Researcher: The target is a DUF433 domain-containing protein from Planctomycetia: MTEATPEYVTQTSEGACRIAGTRVSLDSIVHAYWDGRMPEAIAADFPTLSVEQVHGAIAFYLRNKAQIDRHIREQKTRWQSLQRESTDKHGALLKRLRESSRQPTQE

The starting minibinder is: SPEEDLRILIEEMFAFLFELAENDKYSADQVQSFAYFLRGDIREIIREFGAEGLEDDAREYFRAFLAYLDFL

Predicted starting complex, target first:
Amino acid sequence: MTEATPEYVTQTSEGACRIAGTRVSLDSIVHAYWDGRMPEAIAADFPTLSVEQVHGAIAFYLRNKAQIDRHIREQKTRWQSLQRESTDKHGALLKRLRESSRQPTQE
Amino acid sequence: SPEEDLRILIEEMFAFLFELAENDKYSADQVQSFAYFLRGDIREIIREFGAEGLEDDAREYFRAFLAYLDFL
């Protein structure tokens, strides 16, 4: 007799986790969970998901928390490296905005 | 204006994500994860400059990007 627990999360051939039957990444649900959003609010942002699927994804995350936290931390490090390599245009604009808000311009 | 400059910054940060999504080096799942990190960065920028009027625009860009990834 197979346990009746639904499979809420599947892996792609590349090892990425998705919500079963959808293209929604588990990481997406985890991020929303970290924001403190209620499952109903999360489901509203992902029209292909039911509230049950959202709860199932959160349960899967909590069961595998250490592994999934490590995965997301690794992706965050890669993102930070990519930001440092992005065009200077974005950095220059942000720097100008910060300088303007901290010190009034005098002409 | 500072608000116009901030809107341009947010739009260009999302344009960077679109570039990554078209880069064969990264999977769609990786780029989706990057999108969530960018959303956090934008929230901090909006808070830093008190530009809460841009939150809806940023949310719509984020949703549009996720929809684009789902289409791919």

Modeller: Every structure and every change in binding here is predicted, and none is measured.

Researcher: The binder's Asp70, in helix 3, makes a backbone hydrogen bond to the target's Arg23. How does Asp70 to Leu alter recognition?

Modeller: Predicted recognition improves, and this variant becomes the parent. Leucine keeps the backbone bond and settles against the target's Arg23, Val24 and Phe46, while binder Ser33 gains a hydrogen bond to target Asp27. A nonpolar side chain probably suits this greasy patch better than a carboxylate.

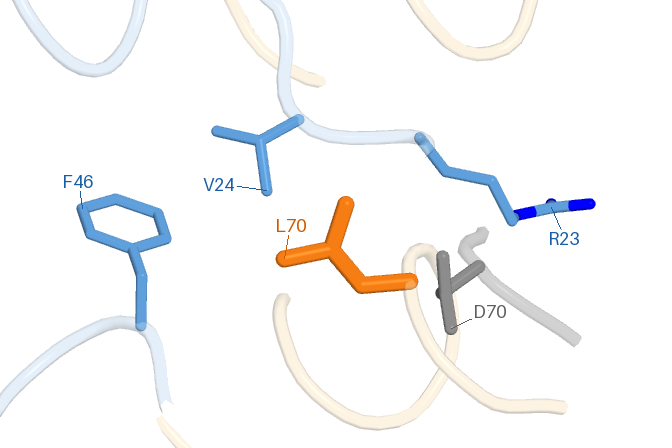
Asp70 to Leu beside Arg23, Val24 and Phe46, with the old side chain gray, the new one orange and target residues blue. Dashes in these pictures mark polar contacts in a single prediction; the text goes by what most predictions agree on, which may be fewer bonds.

Researcher: Take Ile8 to Leu, Tyr36 to Ser and Glu48 to Met. Ile8 grazes the target's Leu93, Tyr36 rests on its Ser28 and His31, and Glu48 forms a salt bridge with its Arg98. Is binding diminished?

Modeller: No, predicted binding is about the same, and the parent stays. Leu8 meets Leu93 more fully, Ser36 keeps His31, and Met48 makes no lasting contact. The ring and salt bridge seem dispensable, unless Leu8 compensates.

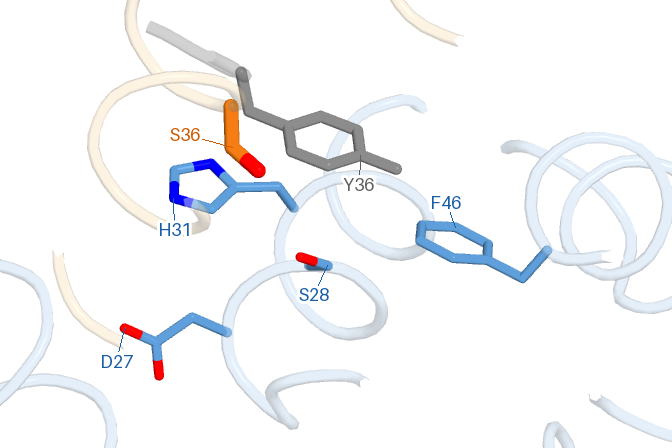
Tyr36 to Ser near the target's Asp27, Ser28, His31 and Phe46.

Researcher: Pro2 brushes the target's Leu97, the loop residue Tyr26 leans on its Leu82, and Asp41 hydrogen-bonds to its Trp79 and Gln83. Do Pro2 to Thr, Tyr26 to Met and Asp41 to Asn improve binding, or are they a liability?

Modeller: Together they're a severe predicted liability. The binder can't be placed reliably, so its new contacts are unknown. Asparagine may accept those hydrogen bonds less well than aspartate, but any of the mutations could be responsible.

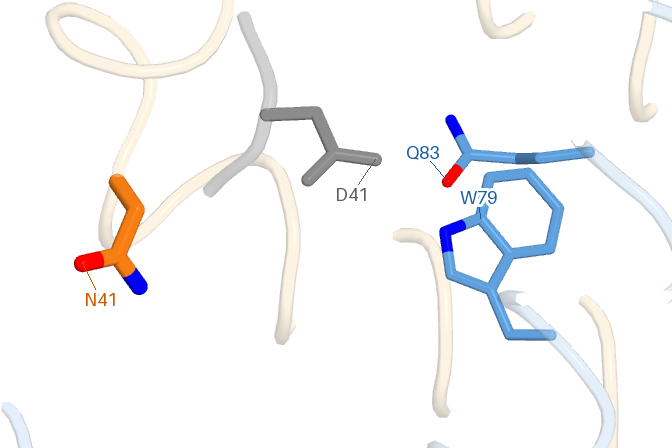
Asp41 to Asn by the target's Trp79 and Gln83, with the variant overlaid on the parent's pose.

Researcher: Consider Tyr26 to Phe, Ser33 to Thr and Phe37 to Tyr. On the target, Tyr26 touches Leu82, Ser33 bonds to Asp27, and Phe37 nestles among His31, Ile72, Gln75, Lys76 and Trp79. Is recognition compromised?

Modeller: Yes, heavily, in the prediction. Phe26 adds the target's Arg78, and Thr33 keeps its bond. Tyr37 hydrogen-bonds to the backbone of Ile72 but loses its snug fit against Ile72 and Gln75. The hydroxyl may crowd that pocket, though it isn't tested alone.

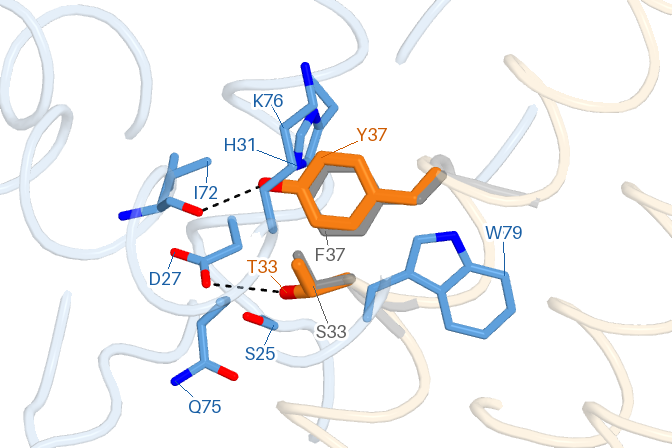
Phe37 to Tyr and Ser33 to Thr among the target's Asp27, His31, Ile72, Gln75, Lys76 and Trp79.

Researcher: Ala28, in the binder's helix 2, makes no consistent contact. Will the target be bound less tightly after Ala28 to Phe?

Modeller: No, it's expected to be bound about as tightly. The ring reaches the target's Arg23, but lying against a flexible arginine apparently adds little. The mutation isn't kept.

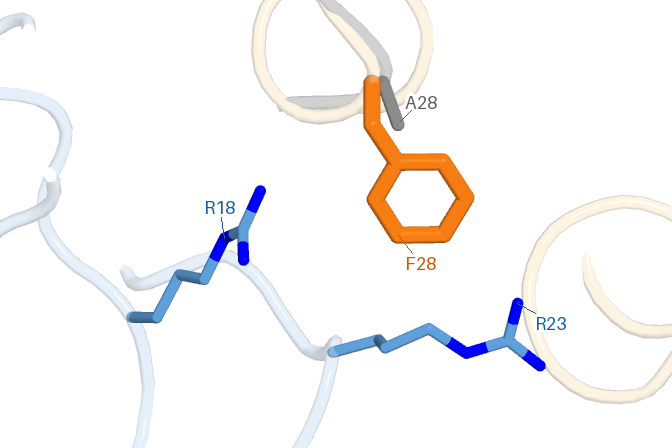
Ala28 to Phe near the target's Arg18 and Arg23.

Researcher: Phe49, further along helix 2, sits against the target's Leu94, Leu97, Arg98 and Ser101. Does the Phe49 to Tyr variant show enhanced affinity over the parent?

Modeller: No, computed affinity is comparable, so the parent stands. Tyrosine holds only Leu97 and Ser101, and binder Glu48 loses its salt bridge, but binder Glu12 gains a hydrogen bond to target His90. These shifts may offset each other.

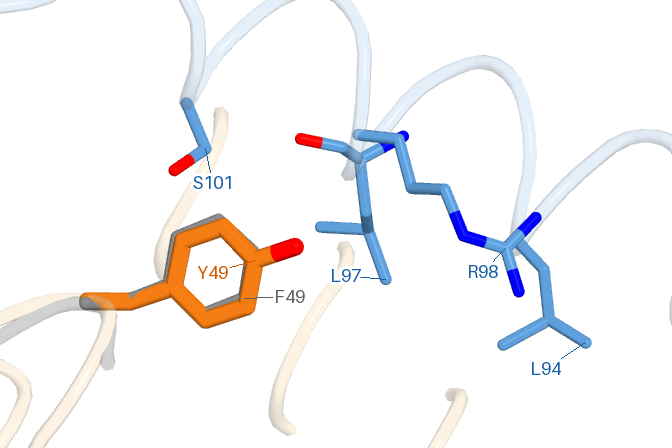
Phe49 to Tyr beside the target's Leu94, Leu97, Arg98 and Ser101.

Researcher: Leu17, in helix 1, touches the target's Trp79. What does Leu17 to Tyr do to recognition?

Modeller: Predicted recognition worsens. Tyrosine still touches Trp79, so the contacts don't explain the loss. Perhaps the larger, more polar side chain fits poorly between the binder's helices.

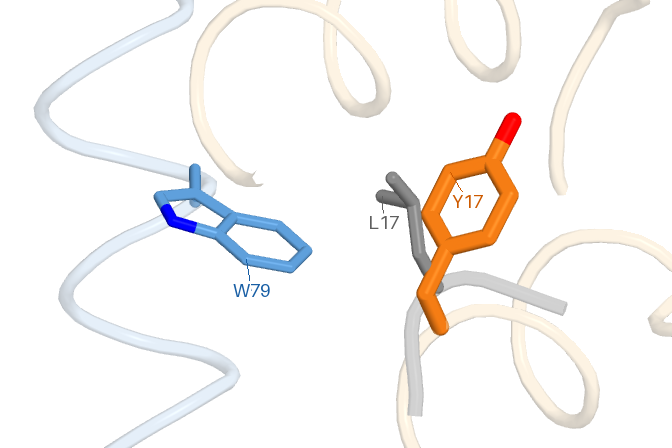
Leu17 to Tyr next to the target's Trp79.

Researcher: The binder's loop residue Lys25 has no regular partner, Phe34 lies against the target's Arg78, Trp79 and Leu82, and Phe37 fills the neighbouring pocket. Is binding diminished with Lys25 to Tyr, Phe34 to His and Phe37 to Tyr?

Modeller: Yes, predicted binding falls sharply, and no trustworthy arrangement of the complex emerges. Making both rings around Trp79 more polar plausibly spoils a hydrophobic cluster, although the mutations can't be separated.

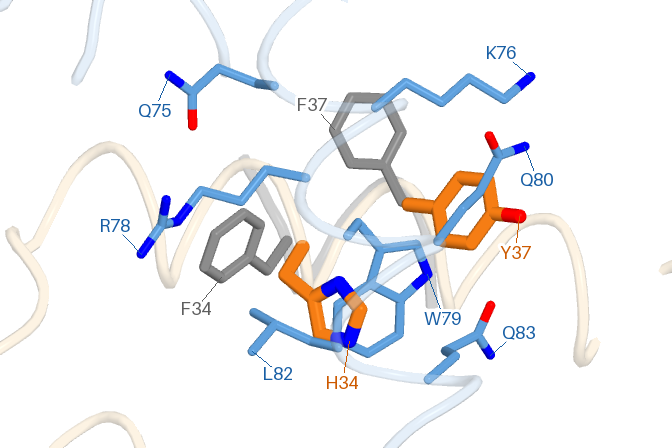
Phe37 to Tyr and Phe34 to His, overlaid on the parent's pose, near the target's Gln75, Lys76, Arg78, Trp79 and Leu82.

Researcher: Gln32, in helix 2, hydrogen-bonds to the target's Ser28 and to the backbone of its Arg23 and Ser25. Does Gln32 to Phe help binding, or is it a liability?

Modeller: It's a predicted liability. The ring rests on Ser25 and Ser28 but can't replace the hydrogen bonds, probably leaving polar groups covered without partners. Binder Leu70 also slips off target Phe46.

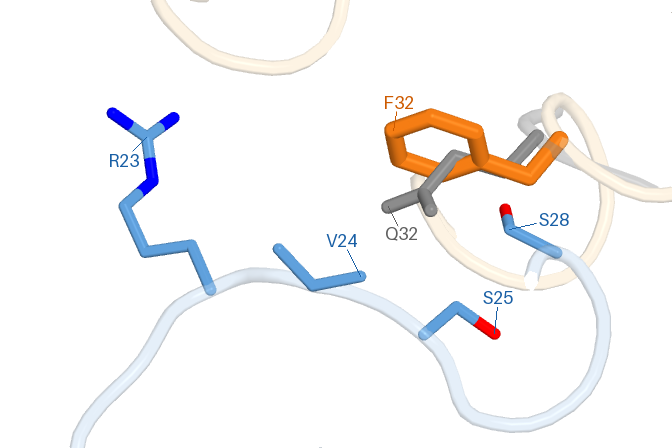
Gln32 to Phe against the target's Arg23, Val24, Ser25 and Ser28.

Researcher: Leu20 skims the target's Trp79 and Leu82, Phe37 occupies its pocket, and Leu66 just reaches the target's Phe46. Do Leu20 to Phe, Phe37 to Leu and Leu66 to Ala compromise recognition?

Modeller: Yes, modelled recognition is badly compromised. Phe20 presses closer to Trp79 and Leu82, but Leu37 no longer reaches Ile72 or Gln75, and Ala66 loses touch with the target. Leucine may underfill the pocket, and alanine could also loosen the binder's core.

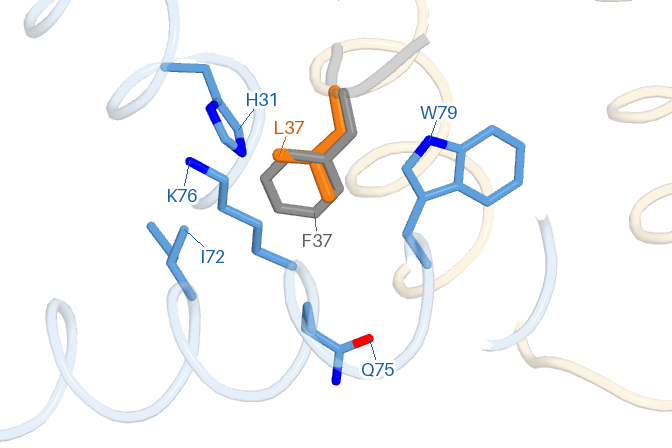
Phe37 to Leu among the target's His31, Ile72, Gln75, Lys76 and Trp79.

Researcher: Take Phe34 to Met, Leu69 to Val and Leu70 to Glu. On the target, Phe34 meets Arg78, Trp79 and Leu82, Leu69 grazes Arg23, and Leu70 covers Arg23, Val24 and Phe46. Will the target be held less tightly?

Modeller: Yes, far less tightly, by prediction. Met34 loses Arg78, Val69 falls out of contact, and Glu70 only brushes Arg23 and Val24, without the backbone bond. Returning an acid to position 70 likely undoes the earlier gain, and the other mutations may add to the loss.

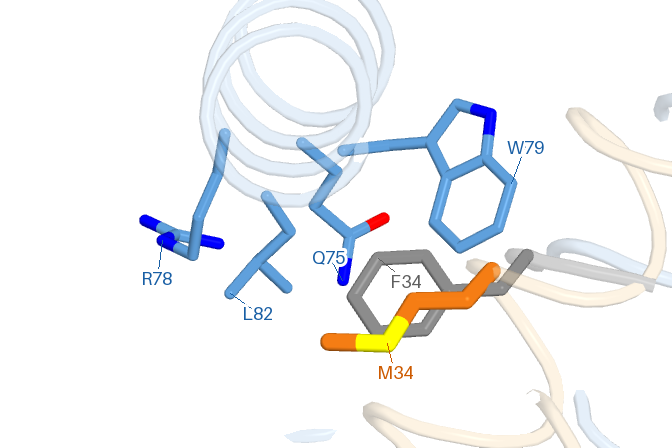
Phe34 to Met beside the target's Gln75, Arg78, Trp79 and Leu82.

Researcher: Asp5 touches the target's Leu97, Tyr36 its Ser28 and His31, and Glu48 pairs with its Arg98. Do Asp5 to Glu, Tyr36 to Phe and Glu48 to Leu enhance affinity over the parent?

Modeller: No, predicted affinity is similar, and the parent is retained. Glu5 keeps Leu97, Phe36 keeps its partners and adds the target's Phe46, and Leu48 disengages. Again, neither the tyrosine hydroxyl nor that salt bridge looks essential.

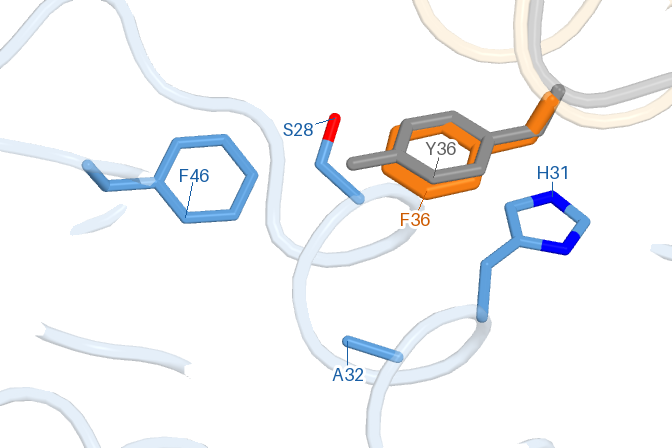
Tyr36 to Phe near the target's Ser28, His31, Ala32 and Phe46.

Researcher: Ser33 bonds to the target's Asp27, Tyr36 lies on its Ser28 and His31, and Phe71 on its Pro47 and Thr48. How do Ser33 to Tyr, Tyr36 to His and Phe71 to Ala alter recognition?

Modeller: Predicted recognition worsens greatly. Tyr33 gives up the Asp27 bond for one to the target's His71, His36 bonds to Ser28, and Ala71 merely grazes Arg23. Binder Arg39 also loses its salt bridge to target Asp35. A bulky residue at 33 may shift helix 2, but nothing isolates it.

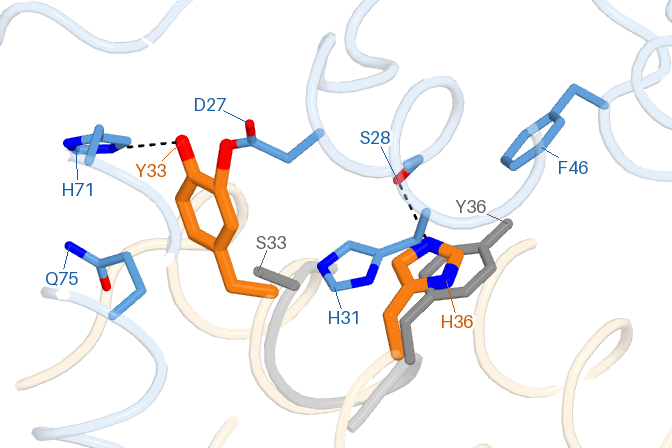
Ser33 to Tyr and Tyr36 to His near the target's Asp27, Ser28, His31, His71 and Gln75.

Researcher: Consider Tyr36 to Ile, Glu48 to Gln and Leu69 to Ile. The old residues meet the target at Ser28 and His31, at Arg98, and lightly at Arg23, respectively. Is binding diminished?

Modeller: Yes, computed binding is much diminished. Ile36 adds the target's Ala32 and Phe46, Gln48 skims its Pro104 and Thr105, and Ile69 makes no lasting contact. Binder Leu17 loses Trp79, and Arg39 loses Asp35. Since positions 36 and 48 tolerate other changes, the cause is unclear. Isoleucine's branching near the backbone may sit poorly in these helices.

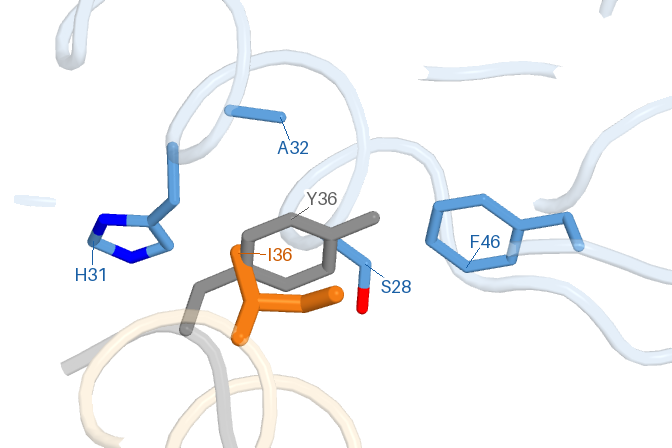
Tyr36 to Ile beside the target's Ser28, His31, Ala32 and Phe46.

Researcher: On the target, Tyr26 touches Leu82, Asp29 touches Ala16 and forms a salt bridge with Arg18, and Phe71 covers Pro47 and Thr48. Are Tyr26 to Phe, Asp29 to Arg and Phe71 to His an improvement or a liability?

Modeller: They're a liability in the prediction. Phe26 keeps Leu82 and His71 of the binder bonds to the target's Arg23, but Arg29 retains only Ala16. Reversing the charge beside Arg18 is a plausible cause, though not the only candidate.

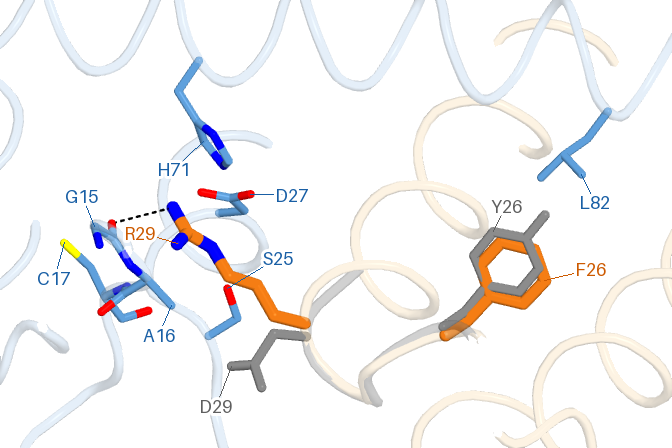
Asp29 to Arg and Tyr26 to Phe near the target's Ala16, Cys17, Asp27 and Leu82.

Researcher: Back to Gln32, with its bonds to the target's Ser28 and the backbone of Arg23 and Ser25. Does Gln32 to Glu compromise recognition?

Modeller: Yes, predicted recognition suffers severely. Glutamate bonds to Ser25 and Ser28 but loses the backbone bonds, and binder Leu70 leaves target Val24 and Phe46. Glutamine can donate hydrogen bonds to backbone carbonyls, which neither glutamate nor phenylalanine can, and burying a charge probably costs extra.

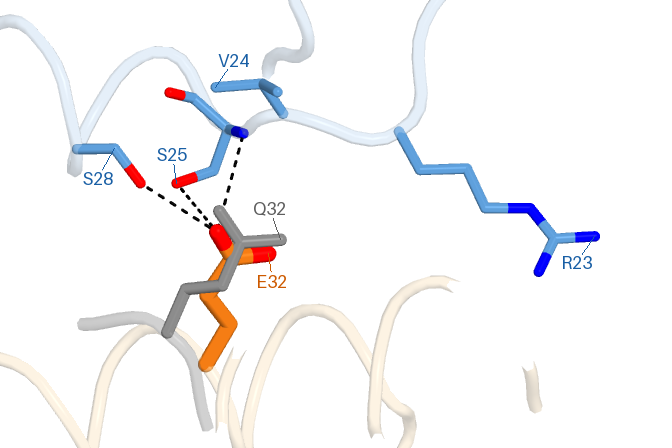
Gln32 to Glu against the target's Arg23, Val24, Ser25 and Ser28.

Researcher: Glu19 forms a salt bridge with the target's Lys89, Phe71 rests on its Pro47 and Thr48, and the terminal Leu72 has no settled contact. Will the target be bound less tightly after Glu19 to Arg, Phe71 to Ser and Leu72 to Gln?

Modeller: No, it's predicted to be bound more tightly, and all three mutations are kept. Arg19 makes no lasting contact, while Ser71 and Gln72 only brush the target's Arg23, so the contacts don't explain the gain. A polar tail may suit an exposed position, but no single mutation can take the credit.

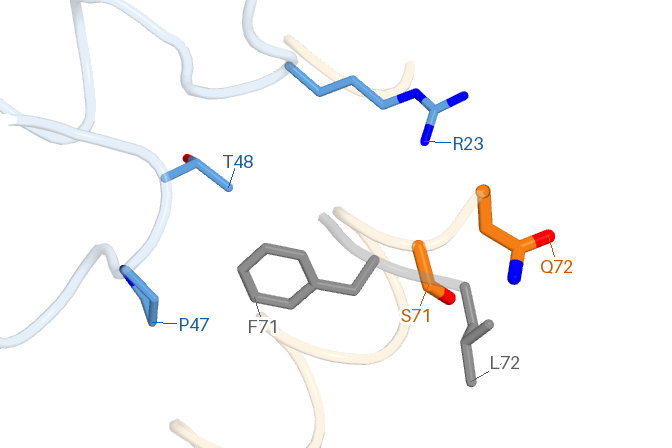
Phe71 to Ser and Leu72 to Gln near the target's Arg23, Pro47 and Thr48.

Researcher: Which design is best overall?

Modeller: That last variant, which carries Glu19 to Arg, Asp70 to Leu, Phe71 to Ser and Leu72 to Gln. It's predicted to bind far better than the start, with a confidently modelled interface. Its sequence is: SPEEDLRILIEEMFAFLFRLAENDKYSADQVQSFAYFLRGDIREIIREFGAEGLEDDAREYFRAFLAYLLSQ

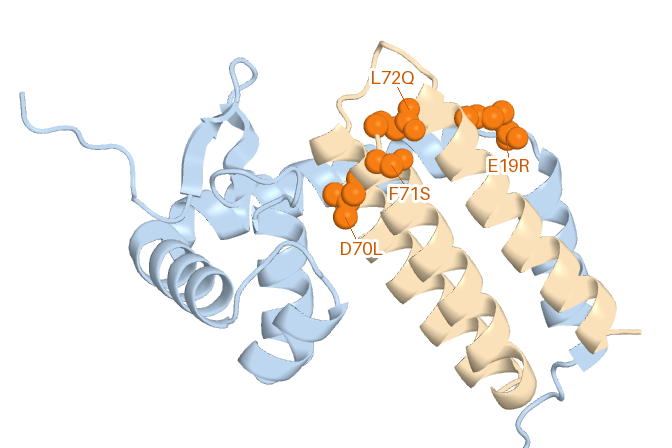
The whole final complex, with the target pale blue, the binder pale orange and side chains that differ from the start as orange spheres.

Researcher: What does this target want from a binder?

Modeller: The predictions favor a hydrophobic cluster around the target's Trp79, made by binder Phe16, Leu17, Phe34, Phe37 and Leu38. Binder Leu6, Leu9 and Phe49 cover the leucines of the target's last helix, and nonpolar Leu70 suits its Arg23 and Val24.

They also favor well-matched polar groups. Binder Gln32 supplies a neutral amide for the target's backbone, and small Ser33 bonds to its Asp27. Binder Asp29 faces Arg18, Asp41 bonds to Trp79 and Gln83, and Arg39 and Arg43 pair with Asp35, though none of these is tested alone. Binder positions 28, 36, 48 and 49 tolerate some substitutions, and the last two residues can be polar.

The clearest things to avoid are glutamate or phenylalanine at 32, tyrosine at 17 and an acid at 70. Every variant that changes Tyr26, Ser33, Phe34, Phe37 or Leu69 also fares worse in the predictions, although always alongside other mutations.